Target, a SnoaL-like domain-containing protein from Mycobacterium (possibly a single domain of it): MGDAAEGQVVERYLECLAAHDWDGLADTIAEEGLTREGPFCDAVEGKARYIAFLRKACTALEGHRLHVRRVSHVDSRVSYAELSETFDVDGVATTWPECILFERDDDGLISHVSVFFKQRPAGA

Starting antibody Fv: VH: EVQLVESGGGLVQPGGSLRLSCAASGFTSNNYLLHWVRQAPGKGLEWVASIITAEGETSYADSVKGRFTISADTSKNTAYLQMNSLRAEDTAVYYCARYGPVISGGGYSPAIAYWGQGTLVTVSS VL: DIQMTQSPSSLSASVGDRVTITCRASQSVDASLLAWYQQKPGKAPKLLIYSALLLRSGVPSRFSGSRSGTDFTLTISSLQPEDFATYYCQQDLDDFQFTFGQGTKVELK

Computed backbone of the complex, before any changes:
């Protein structure tokens, strides 16, 4: 099983994401072979493209706050983060619960990110 | 309520200069991605310039590079487009547009969700 | 450079018709980077569909997006009087640039 020290790369990633620290976040990511699967089965491949994606996405989020509820380490390669994101949508603060699956490579760097949202009720 | 309001359009002679403003209201972040997009009469939409405001990173279309400068004053929630060495082909309605979260089903994704009403720039002798 | 070729440039249709508009990319693109807009005369563009497939909340369900390879399609299943407008696809590029298709004007027959 992975331990808390092995999970520091995931916690560092989340910390950098919350701070919009793209250089710090890039240091947590594998140089080659990164893949991301989004909540709509959408894909982003490659470290540089993923950093550009995150930079753009975060500029869209007014009052962006990240609350990490728990990070769970299955082993040295797989971790899950339970979190919520809060930001304004048309001036109204809205909270989005998420689960993110992280996979790490042989060097302990993040090589896969998979994002899951809860389904929002219709008409909400 | 979120709004973008352009101003500063008008009639100008070729070779002249004009400065457009895009005032934002209802936004709280000082770091955002803002675009200028133009539309010549009877023509389609053309991207002109972009800025990530607090970071100051900018991009320009080849057709305006060296003549136009995008900037922002985040303390005023206002972006600007300085247009120099204007040409007849710069005649267009100029929109400012901004990324925001767009809701679909149970999730969100970033997209160009906010547009101003546009301001007309006419370059004519 | 990714070029977006939109077709047709215009079409005439009646209320109730099924309308299909295609945007073809010159090379493979991420679906997460493609959007569709509606624009009426004298108004700013209005976002309908983002990430190629996702309908913005509040847009009628008669609008849908789809993808096949480098072809992206906007479909209006049963055209309504308020749908006569010009439609644009838009593709995000690297370095916070983007490009639009040429537009498709949908006119009352």
């Amino acid at each position: 099983m992975g331990d808390a020290a092995e999970g520091q790369v995931v916690e560092r990633y989340l910390e950098c994401l919350a701070a919009h620290d793209w250089d710090g976040l890039a240091d947590t990511i594998a140089e080659e072979g990164l893949t991301r699967e989004g909540p709509f089965c959408d894909a982003v491949e490659g470290k540089a493209r993923y950093i550009a994606f995150l930079r753009k996405a975060c500029t869209a989020l007014e009052g962006h706050r990240l609350h990490v509820r728990r990070v769970s380490h299955v082993d040295s390669r797989v971790s899950y983060a339970e979190l919520s994101e809060t930001f304004d949508v048309d001036g109204v603060a809205t909270t989005w619960p998420e689960c993110i699956l992280f996979e790490r490579d042989d060097d302990g760097l993040i090589s896969h990110v998979s994002v899951f949202f809860k389904q929002r009720p219709a008409g909400a | 309520e979120v709004q973008l309001v352009e101003s500063g359009g008008g009639l100008v002679q070729p070779g002249g200069s004009l400065r457009l403003s895009c005032a934002a209201s209802g936004f709280t972040s000082n770091n955002y991605l803002l675009h200028w997009v133009r539309q010549a009469p009877g023509k389609g939409l053309e991207w002109v310039a972009s800025i990530i405001t607090a970071e100051g990173e900018t991009s320009y279309a080849d057709s305006v590079k060296g003549r136009f400068t995008i900037s922002a004053d985040t303390s005023k929630n206002t972006a600007y487009l300085q247009m120099n060495s204007l040409r007849a082909e710069d005649t267009a309605v100029y929109y400012c547009a901004r990324y925001g979260p767009v809701i679909s089903g149970g999730g969100y994704s970033p997209a160009i969700a906010y547009w101003g009403q546009g301001t007309l720039v006419t370059v004519s002798s | 450079d990714i070029q977006m070729t939109q077709s047709p440039s215009s079409l005439s249709a009646s209320v109730g018709d099924r309308v299909t508009i295609t945007c073809r990319a010159s090379q493979s693109v991420d679906a997460s980077l493609l959007a569709w807009y509606q624009q009426k005369p004298g108004k700013a563009p209005k976002l309908l569909i983002y990430s190629a497939l996702l309908l913005r909340s509040g847009v009628p369900s008669r609008f849908s997006g789809s993808r096949s390879g480098t072809d992206f399609t906007l479909t209006i299943s049963s055209l309504q009087p308020e749908d006569f407008a010009t439609y644009y696809c838009q593709q995000d590029l690297d370095d916070f640039q983007f490009t639009f298709g040429q537009g498709t004007k949908v006119e009352l027959k």

Antibody residues carry H: for heavy or L: for light, numbered sequentially along each chain; unprefixed residues belong to the target. Every structure and outcome here came from prediction, and no affinity was measured.

The site combined a helix bearing Arg55, Lys56, Ala57 and Ala60, the following loop with Leu61 and Glu62, and a sheet presenting Glu85, Phe87, Val89, Trp96 and Phe117. CDR-H3 reached both helix and sheet, CDR-H1 met Glu62, and acidic antibody residues paired with Arg49, Arg55 and Lys56. Each trial modified the incumbent, the best design so far.

## Trial 1

Serine in place of H:Asn31, glutamate in place of H:Leu33 and isoleucine in place of H:Tyr108 sharply decreased predicted affinity, so the starting design stayed. Isoleucine still touched Phe87 and Trp96, but lost Leu61, Phe117 and the hydrogen bond to Glu85. Those losses may have outweighed the new salt bridge from H:Glu33 to Lys56.

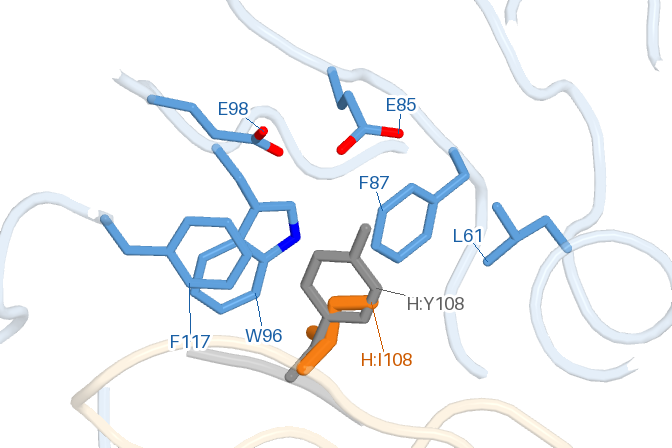
Isoleucine (orange) in place of H:Tyr108 (gray), with target residues including Glu85, Phe87 and Trp96 in blue. In every panel, a dashed line is a polar contact in that particular model; the text follows the consensus of the predictions, so the two can differ.

## Trial 2

Valine in place of H:Ile103, phenylalanine in place of H:Pro110 and tryptophan in place of L:Leu33 were superior by the score, and all were carried forward. Proline had rested on Ala57; phenylalanine also covered Ala60 and Leu61. Valine kept Val89 and Trp96, while the tryptophan only grazed the helix. Burying more nonpolar surface plausibly helped, although no substitution was tested alone.

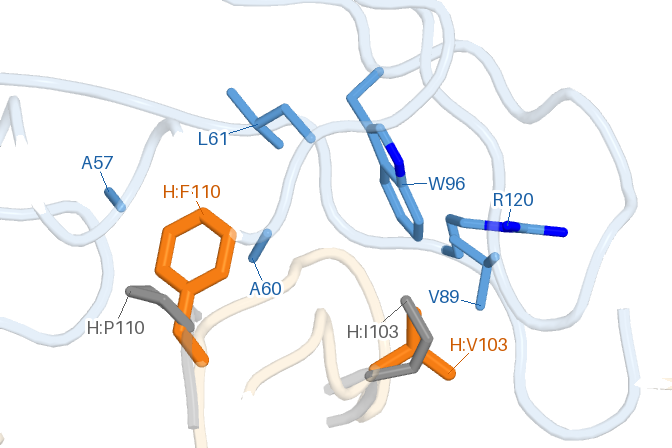
Phenylalanine in place of H:Pro110 and valine in place of H:Ile103, with Ala57, Ala60, Leu61 and Trp96.

## Trial 3

Arginine in place of both H:Ser29 and H:Gly105, with valine in place of L:Leu54, left predicted affinity about level and the incumbent unchanged. H:Arg29 hydrogen-bonded to the backbone of Cys58 and Leu61, and H:Arg105 to Gln119 and Arg120. Losses elsewhere, including a bond from H:Tyr108 to Glu98, may have offset these gains.

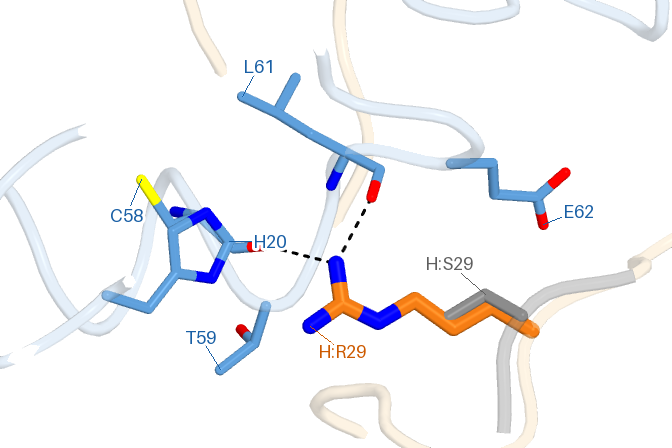
Arginine in place of H:Ser29, with Cys58, Leu61 and Glu62.

## Trial 4

Phenylalanine in place of both H:Tyr99 and L:Leu54, plus asparagine in place of L:Asp30, was predicted to be tolerated, but was not adopted. H:Phe99 lay against Lys56 and Ala60 as tyrosine had, suggesting that the hydroxyl was dispensable. L:Phe54 preserved the contact with Phe40.

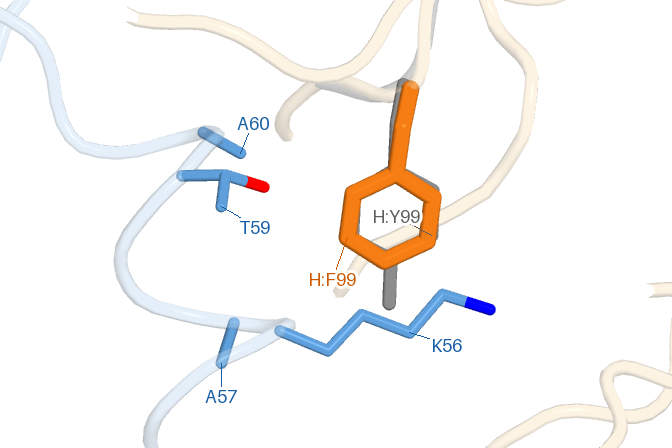
Phenylalanine in place of H:Tyr99, with Lys56 and Ala60.

## Trial 5

With methionine in place of both H:Gly100 and H:Tyr108, and aspartate in place of L:Phe96, the design was expected to be a much weaker binder than the incumbent. H:Met108 retained Phe87 and Trp96 but gave up Phe117 and the hydrogen bonds to Glu85 and Glu98. As with isoleucine, hydrophobicity alone seemed insufficient there, though L:Asp96 also lost the phenylalanine's contacts with Arg55 and Lys56.

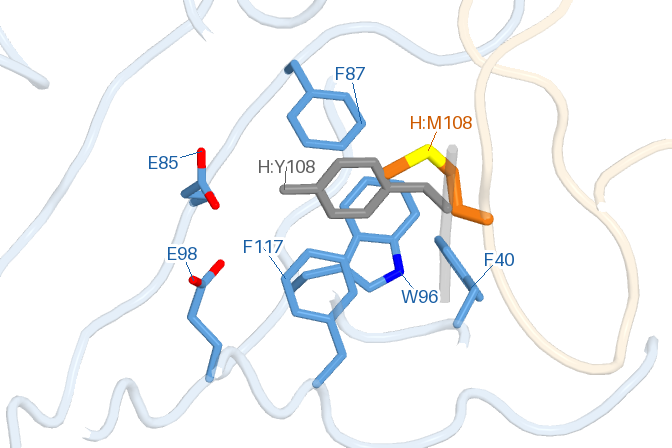
Methionine in place of H:Tyr108, with Glu85, Phe87, Trp96, Glu98 and Phe117.

## Trial 6

Glutamate in place of H:Gly106 and asparagine in place of L:Phe96 increased predicted affinity, making this the new incumbent. The direct contacts did not explain why: glutamate only brushed Phe40 and Phe117, and asparagine surrendered the packing against Arg55 and Lys56. Neighbouring H:Gly105 gained a backbone hydrogen bond with Arg120, so the loop may have settled differently.

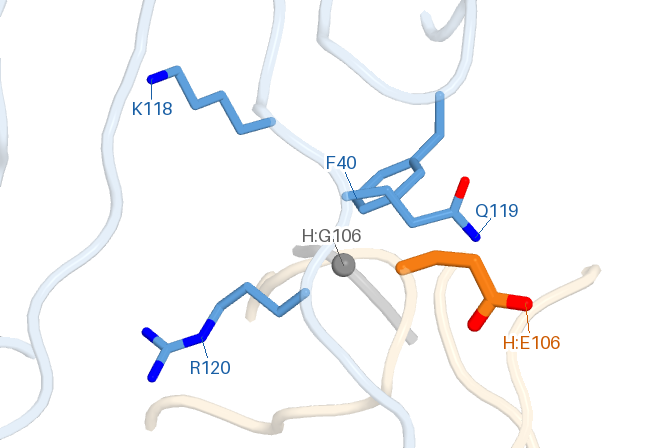
Glutamate in place of H:Gly106, with Phe40, Lys118, Gln119 and Arg120.

## Trial 7

Alanine in place of H:Leu33, glutamate in place of H:Phe110 and serine in place of L:Asp30 were inferior by the score and were dropped. Alanine no longer reached Lys56. Glutamate lost Leu61 and brought a charge against Ala57 and Ala60, probably at a desolvation cost. Serine maintained the hydrogen bond to the Ala43 backbone.

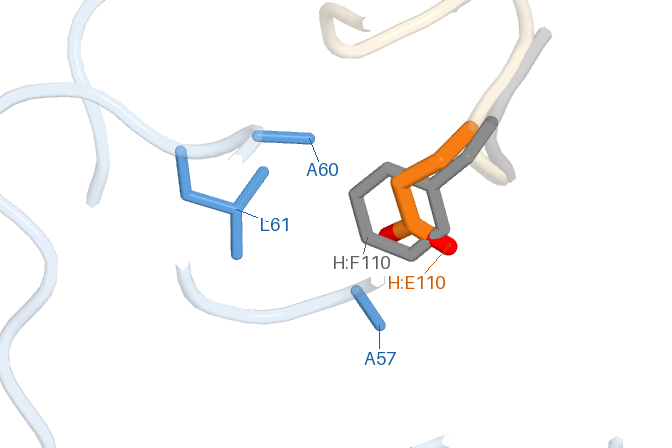
Glutamate in place of H:Phe110, with Ala57, Ala60 and Leu61.

## Trial 8

Threonine in place of H:Gly107, arginine in place of H:Phe110 and methionine in place of L:Asn96 were predicted to be severely damaging to the incumbent. The arginine left Ala57, Ala60 and Leu61 for Phe53, ending up near Arg36. An uncovered nonpolar patch and charge repulsion likely cost more than threonine gained against Trp96 and Phe117.

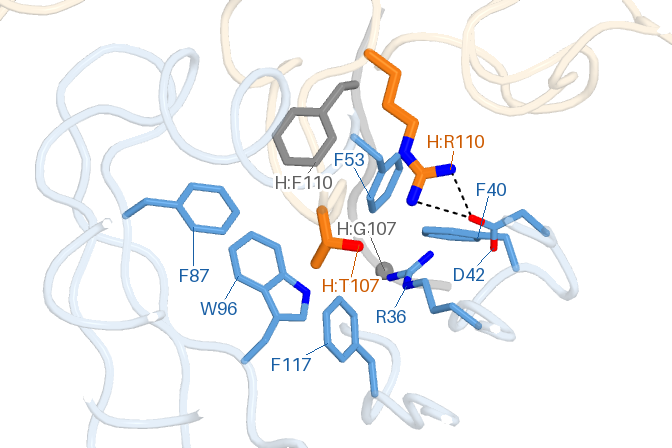
Arginine in place of H:Phe110 and threonine in place of H:Gly107, with Arg36, Phe53, Trp96 and Phe117.

## Trial 9

With lysine in place of H:Ser104, tyrosine in place of L:Asp30 and leucine in place of L:Asp92, predicted affinity decreased and the incumbent stood. Leucine touched Lys56 but could not keep its salt bridge, and tyrosine traded the Ala43 hydrogen bond for contact with Val44. New packing, including the lysine's against Phe40, apparently did not repay the lost polar interactions.

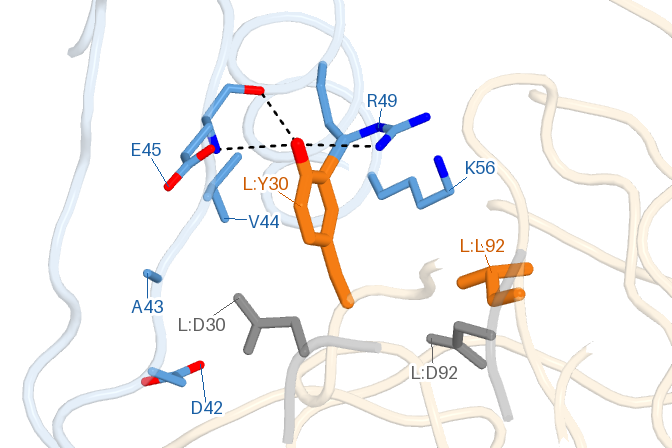
Tyrosine in place of L:Asp30 and leucine in place of L:Asp92, with Ala43, Val44 and Lys56.

## Trial 10

Serine in place of H:Tyr32, histidine in place of H:Leu33 and phenylalanine in place of L:Leu54 were far inferior to the incumbent by the score. Each kept its predecessor's target partner, leaving the size of the drop poorly explained. The effect may have been indirect, since H:Pro101 lost Ala60 and hydrogen bonds to Arg120 and Ala43 disappeared.

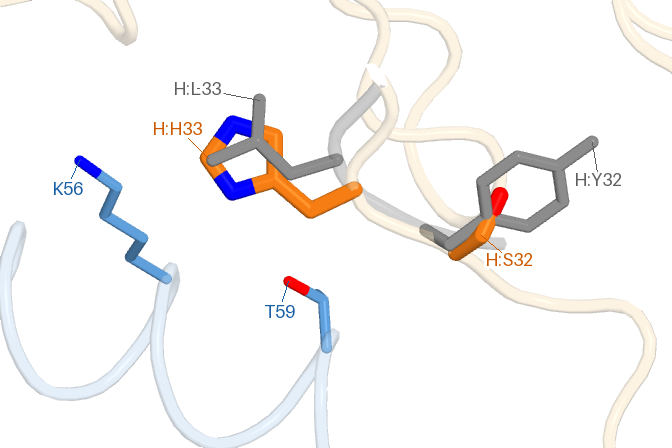
Histidine in place of H:Leu33 and serine in place of H:Tyr32, with Lys56 and Thr59.

## Trial 11

Aspartate in place of H:Gly105 and phenylalanine in place of L:Leu54 scored about level with the incumbent, which was retained. Aspartate exchanged the Arg120 backbone bond for contact with Ala122, so that bond seemed inessential. L:Phe54 again met Phe40, and its tolerance here pointed to the heavy-chain pair as the likelier problem in trial 10.

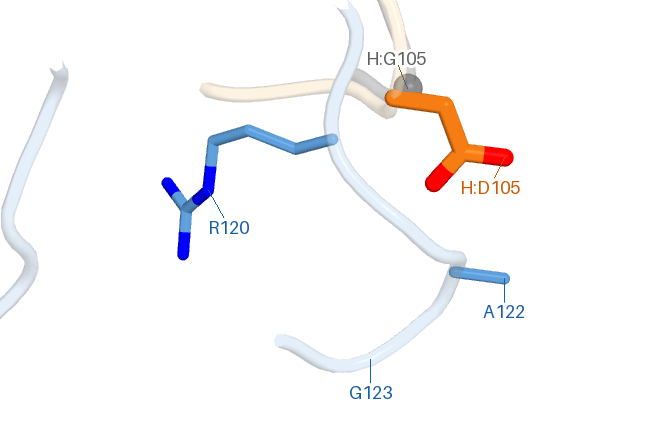
Aspartate in place of H:Gly105, with Arg120 and Ala122.

## Trial 12

Proline in place of H:Glu55, glutamate in place of H:Tyr108 and tyrosine in place of H:Phe110 greatly decreased predicted affinity and were discarded. Both CDR-H2 salt bridges to Arg55 vanished. H:Glu108 lost Phe117 and the bonds to Glu85 and Glu98, acids that would probably repel it. H:Tyr110 held only Ala57. With several regions disturbed, no single cause could be assigned.

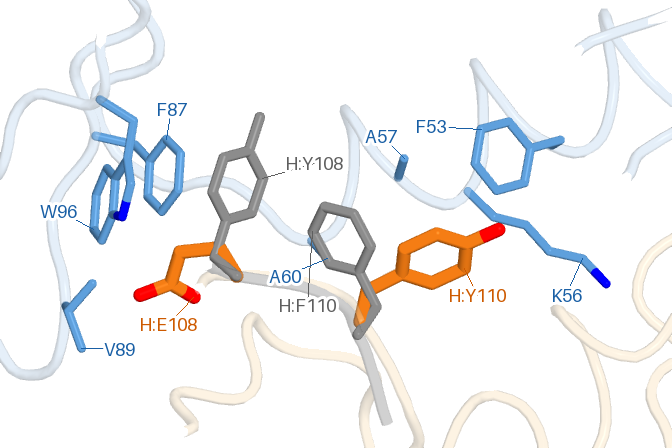
Glutamate in place of H:Tyr108 and tyrosine in place of H:Phe110, with Ala57, Phe87 and Trp96.

## Trial 13

Tryptophan in place of H:Phe27, arginine in place of H:Gly105 and aspartate in place of L:Ser32 were predicted to be tolerated, without displacing the incumbent. Tryptophan stayed against Glu62, while aspartate made looser contact with Asp42. Arginine kept the backbone bond and lay along Arg120, Pro121 and Ala122, hinting that extra contact with the target's tail was worth little.

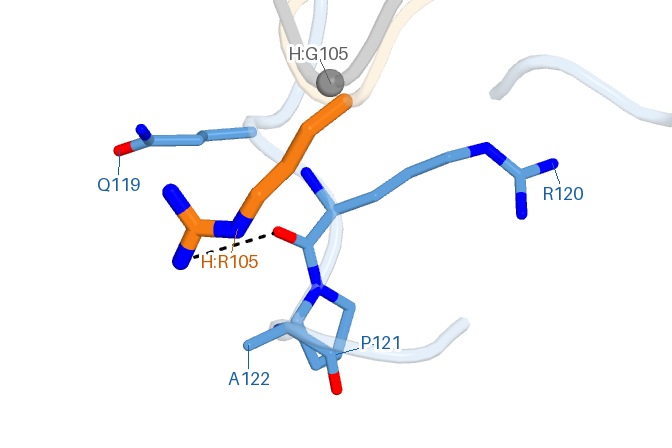
Arginine in place of H:Gly105, with Arg120, Pro121 and Ala122.

## Trial 14

Histidine in place of H:Tyr99, with leucine in place of both H:Gly105 and L:Asp94, was expected to give a weaker binder than the incumbent. Histidine lost Ala60, H:Leu105 swapped the Arg120 bond for Ala122, and L:Leu94 reduced the Arg49 salt bridge to simple packing. A similar swap at H:Gly105 had been tolerated in trial 11, making the other substitutions likelier causes.

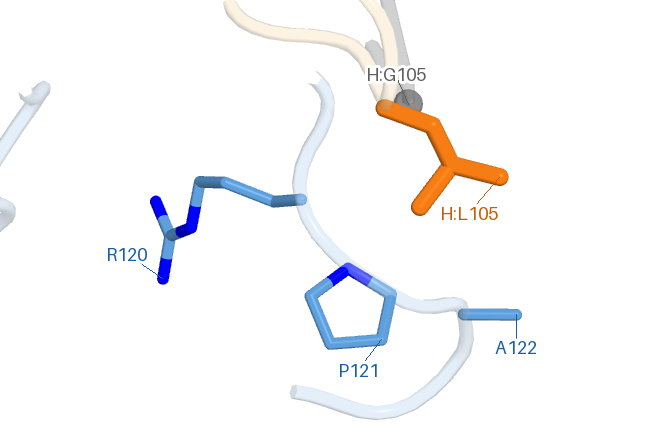
Leucine in place of H:Gly105, with Arg120, Pro121 and Ala122.

## Trial 15

Leucine in place of H:Phe27, phenylalanine in place of H:Gly100 and aspartate in place of H:Pro101 were far inferior by the score and were not kept. The complex could not be modelled reliably, so the new contacts were unknown. Proline had nestled against Ala60, Phe87 and Val89, where a charge with added bulk next door may have fitted poorly.

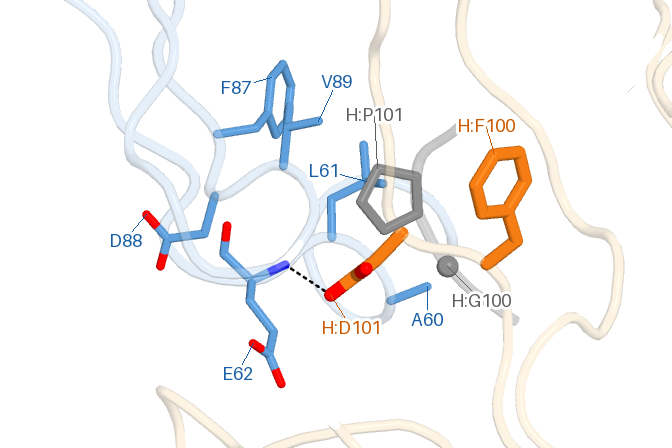
Aspartate in place of H:Pro101 and phenylalanine in place of H:Gly100, with Ala60, Phe87 and Val89.

## Trial 16

With glutamine in place of H:Ala54, leucine in place of H:Tyr99 and serine in place of H:Gly105, predicted affinity hardly moved, and the incumbent remained. Glutamine made no lasting contact, and serine preserved the Arg120 bond. Leucine lost Lys56 but, unlike histidine, kept Ala60, suggesting that nonpolar character mattered more there than a ring.

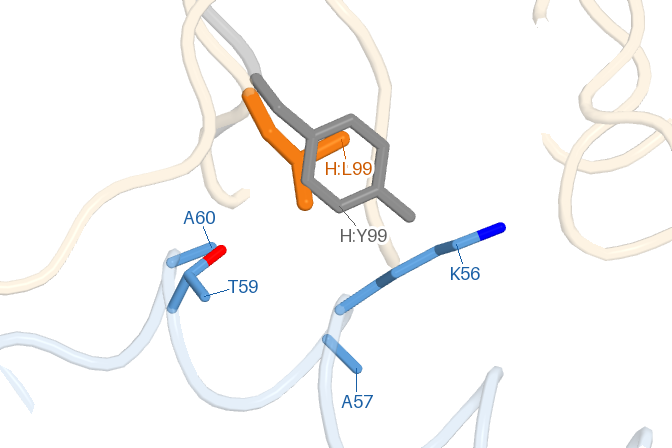
Leucine in place of H:Tyr99, with Lys56 and Ala60.

## Trial 17

Serine in place of H:Leu33, asparagine in place of L:Asp30 and arginine in place of L:Asn96 were predicted to be damaging and were set aside. Asparagine still bonded to the Ala43 backbone, and arginine found no consistent partner. Serine, like alanine earlier, lost the packing against Lys56, a plausible contributor to the decline.

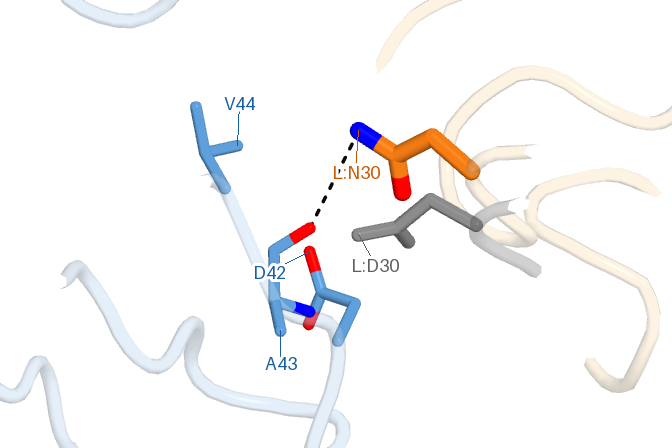
Asparagine in place of L:Asp30, with Asp42, Ala43 and Val44.

## What the predictions favored

The best design came from trial 6 and was superior to the start by the score, with a confidently modelled interface. It carried H:Val103, H:Phe110 and L:Trp33 from trial 2, plus H:Glu106 and L:Asn96.

Its sequence: VH: EVQLVESGGGLVQPGGSLRLSCAASGFTSNNYLLHWVRQAPGKGLEWVASIITAEGETSYADSVKGRFTISADTSKNTAYLQMNSLRAEDTAVYYCARYGPVVSGEGYSFAIAYWGQGTLVTVSS VL: DIQMTQSPSSLSASVGDRVTITCRASQSVDASWLAWYQQKPGKAPKLLIYSALLLRSGVPSRFSGSRSGTDFTLTISSLQPEDFATYYCQQDLDDNQFTFGQGTKVELK

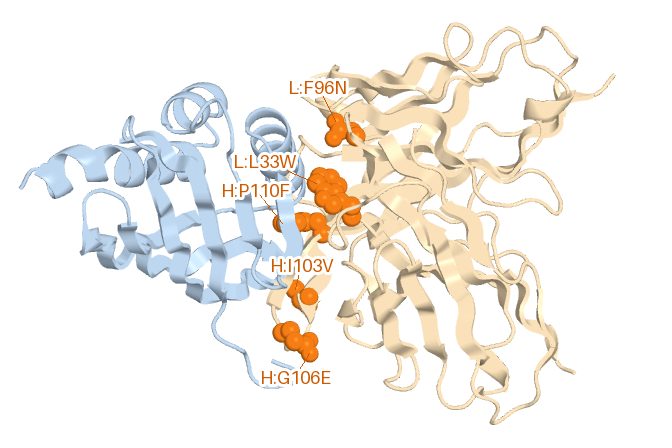
The final complex, with the target pale blue, the antibody pale orange and the substituted side chains as orange spheres.

Because substitutions came in groups, preferences at single positions remained inferences. The predictions favored a largely nonpolar CDR-H3 centre: H:Tyr108, offering a ring to Phe87, Trp96 and Phe117 and hydrogen bonds to Glu85 and Glu98; H:Phe110 across Ala57, Ala60 and Leu61; and H:Pro101 against Ala60, Phe87 and Val89. Along the helix, they favored leucine at H:33 and tyrosine, phenylalanine or leucine at H:99.

Around that centre, they favored acids facing the target's bases: H:Glu55 and H:Glu57 for Arg55, L:Asp92 for Lys56, and L:Asp94 for Arg49. Positions H:105 and L:54 accepted variety without evident gain. The changes to avoid were charges at H:101, H:108 or H:110, removal of those salt bridges, and replacement of H:Tyr108 or H:Leu33, which accompanied a decrease in predicted affinity every time it was tried.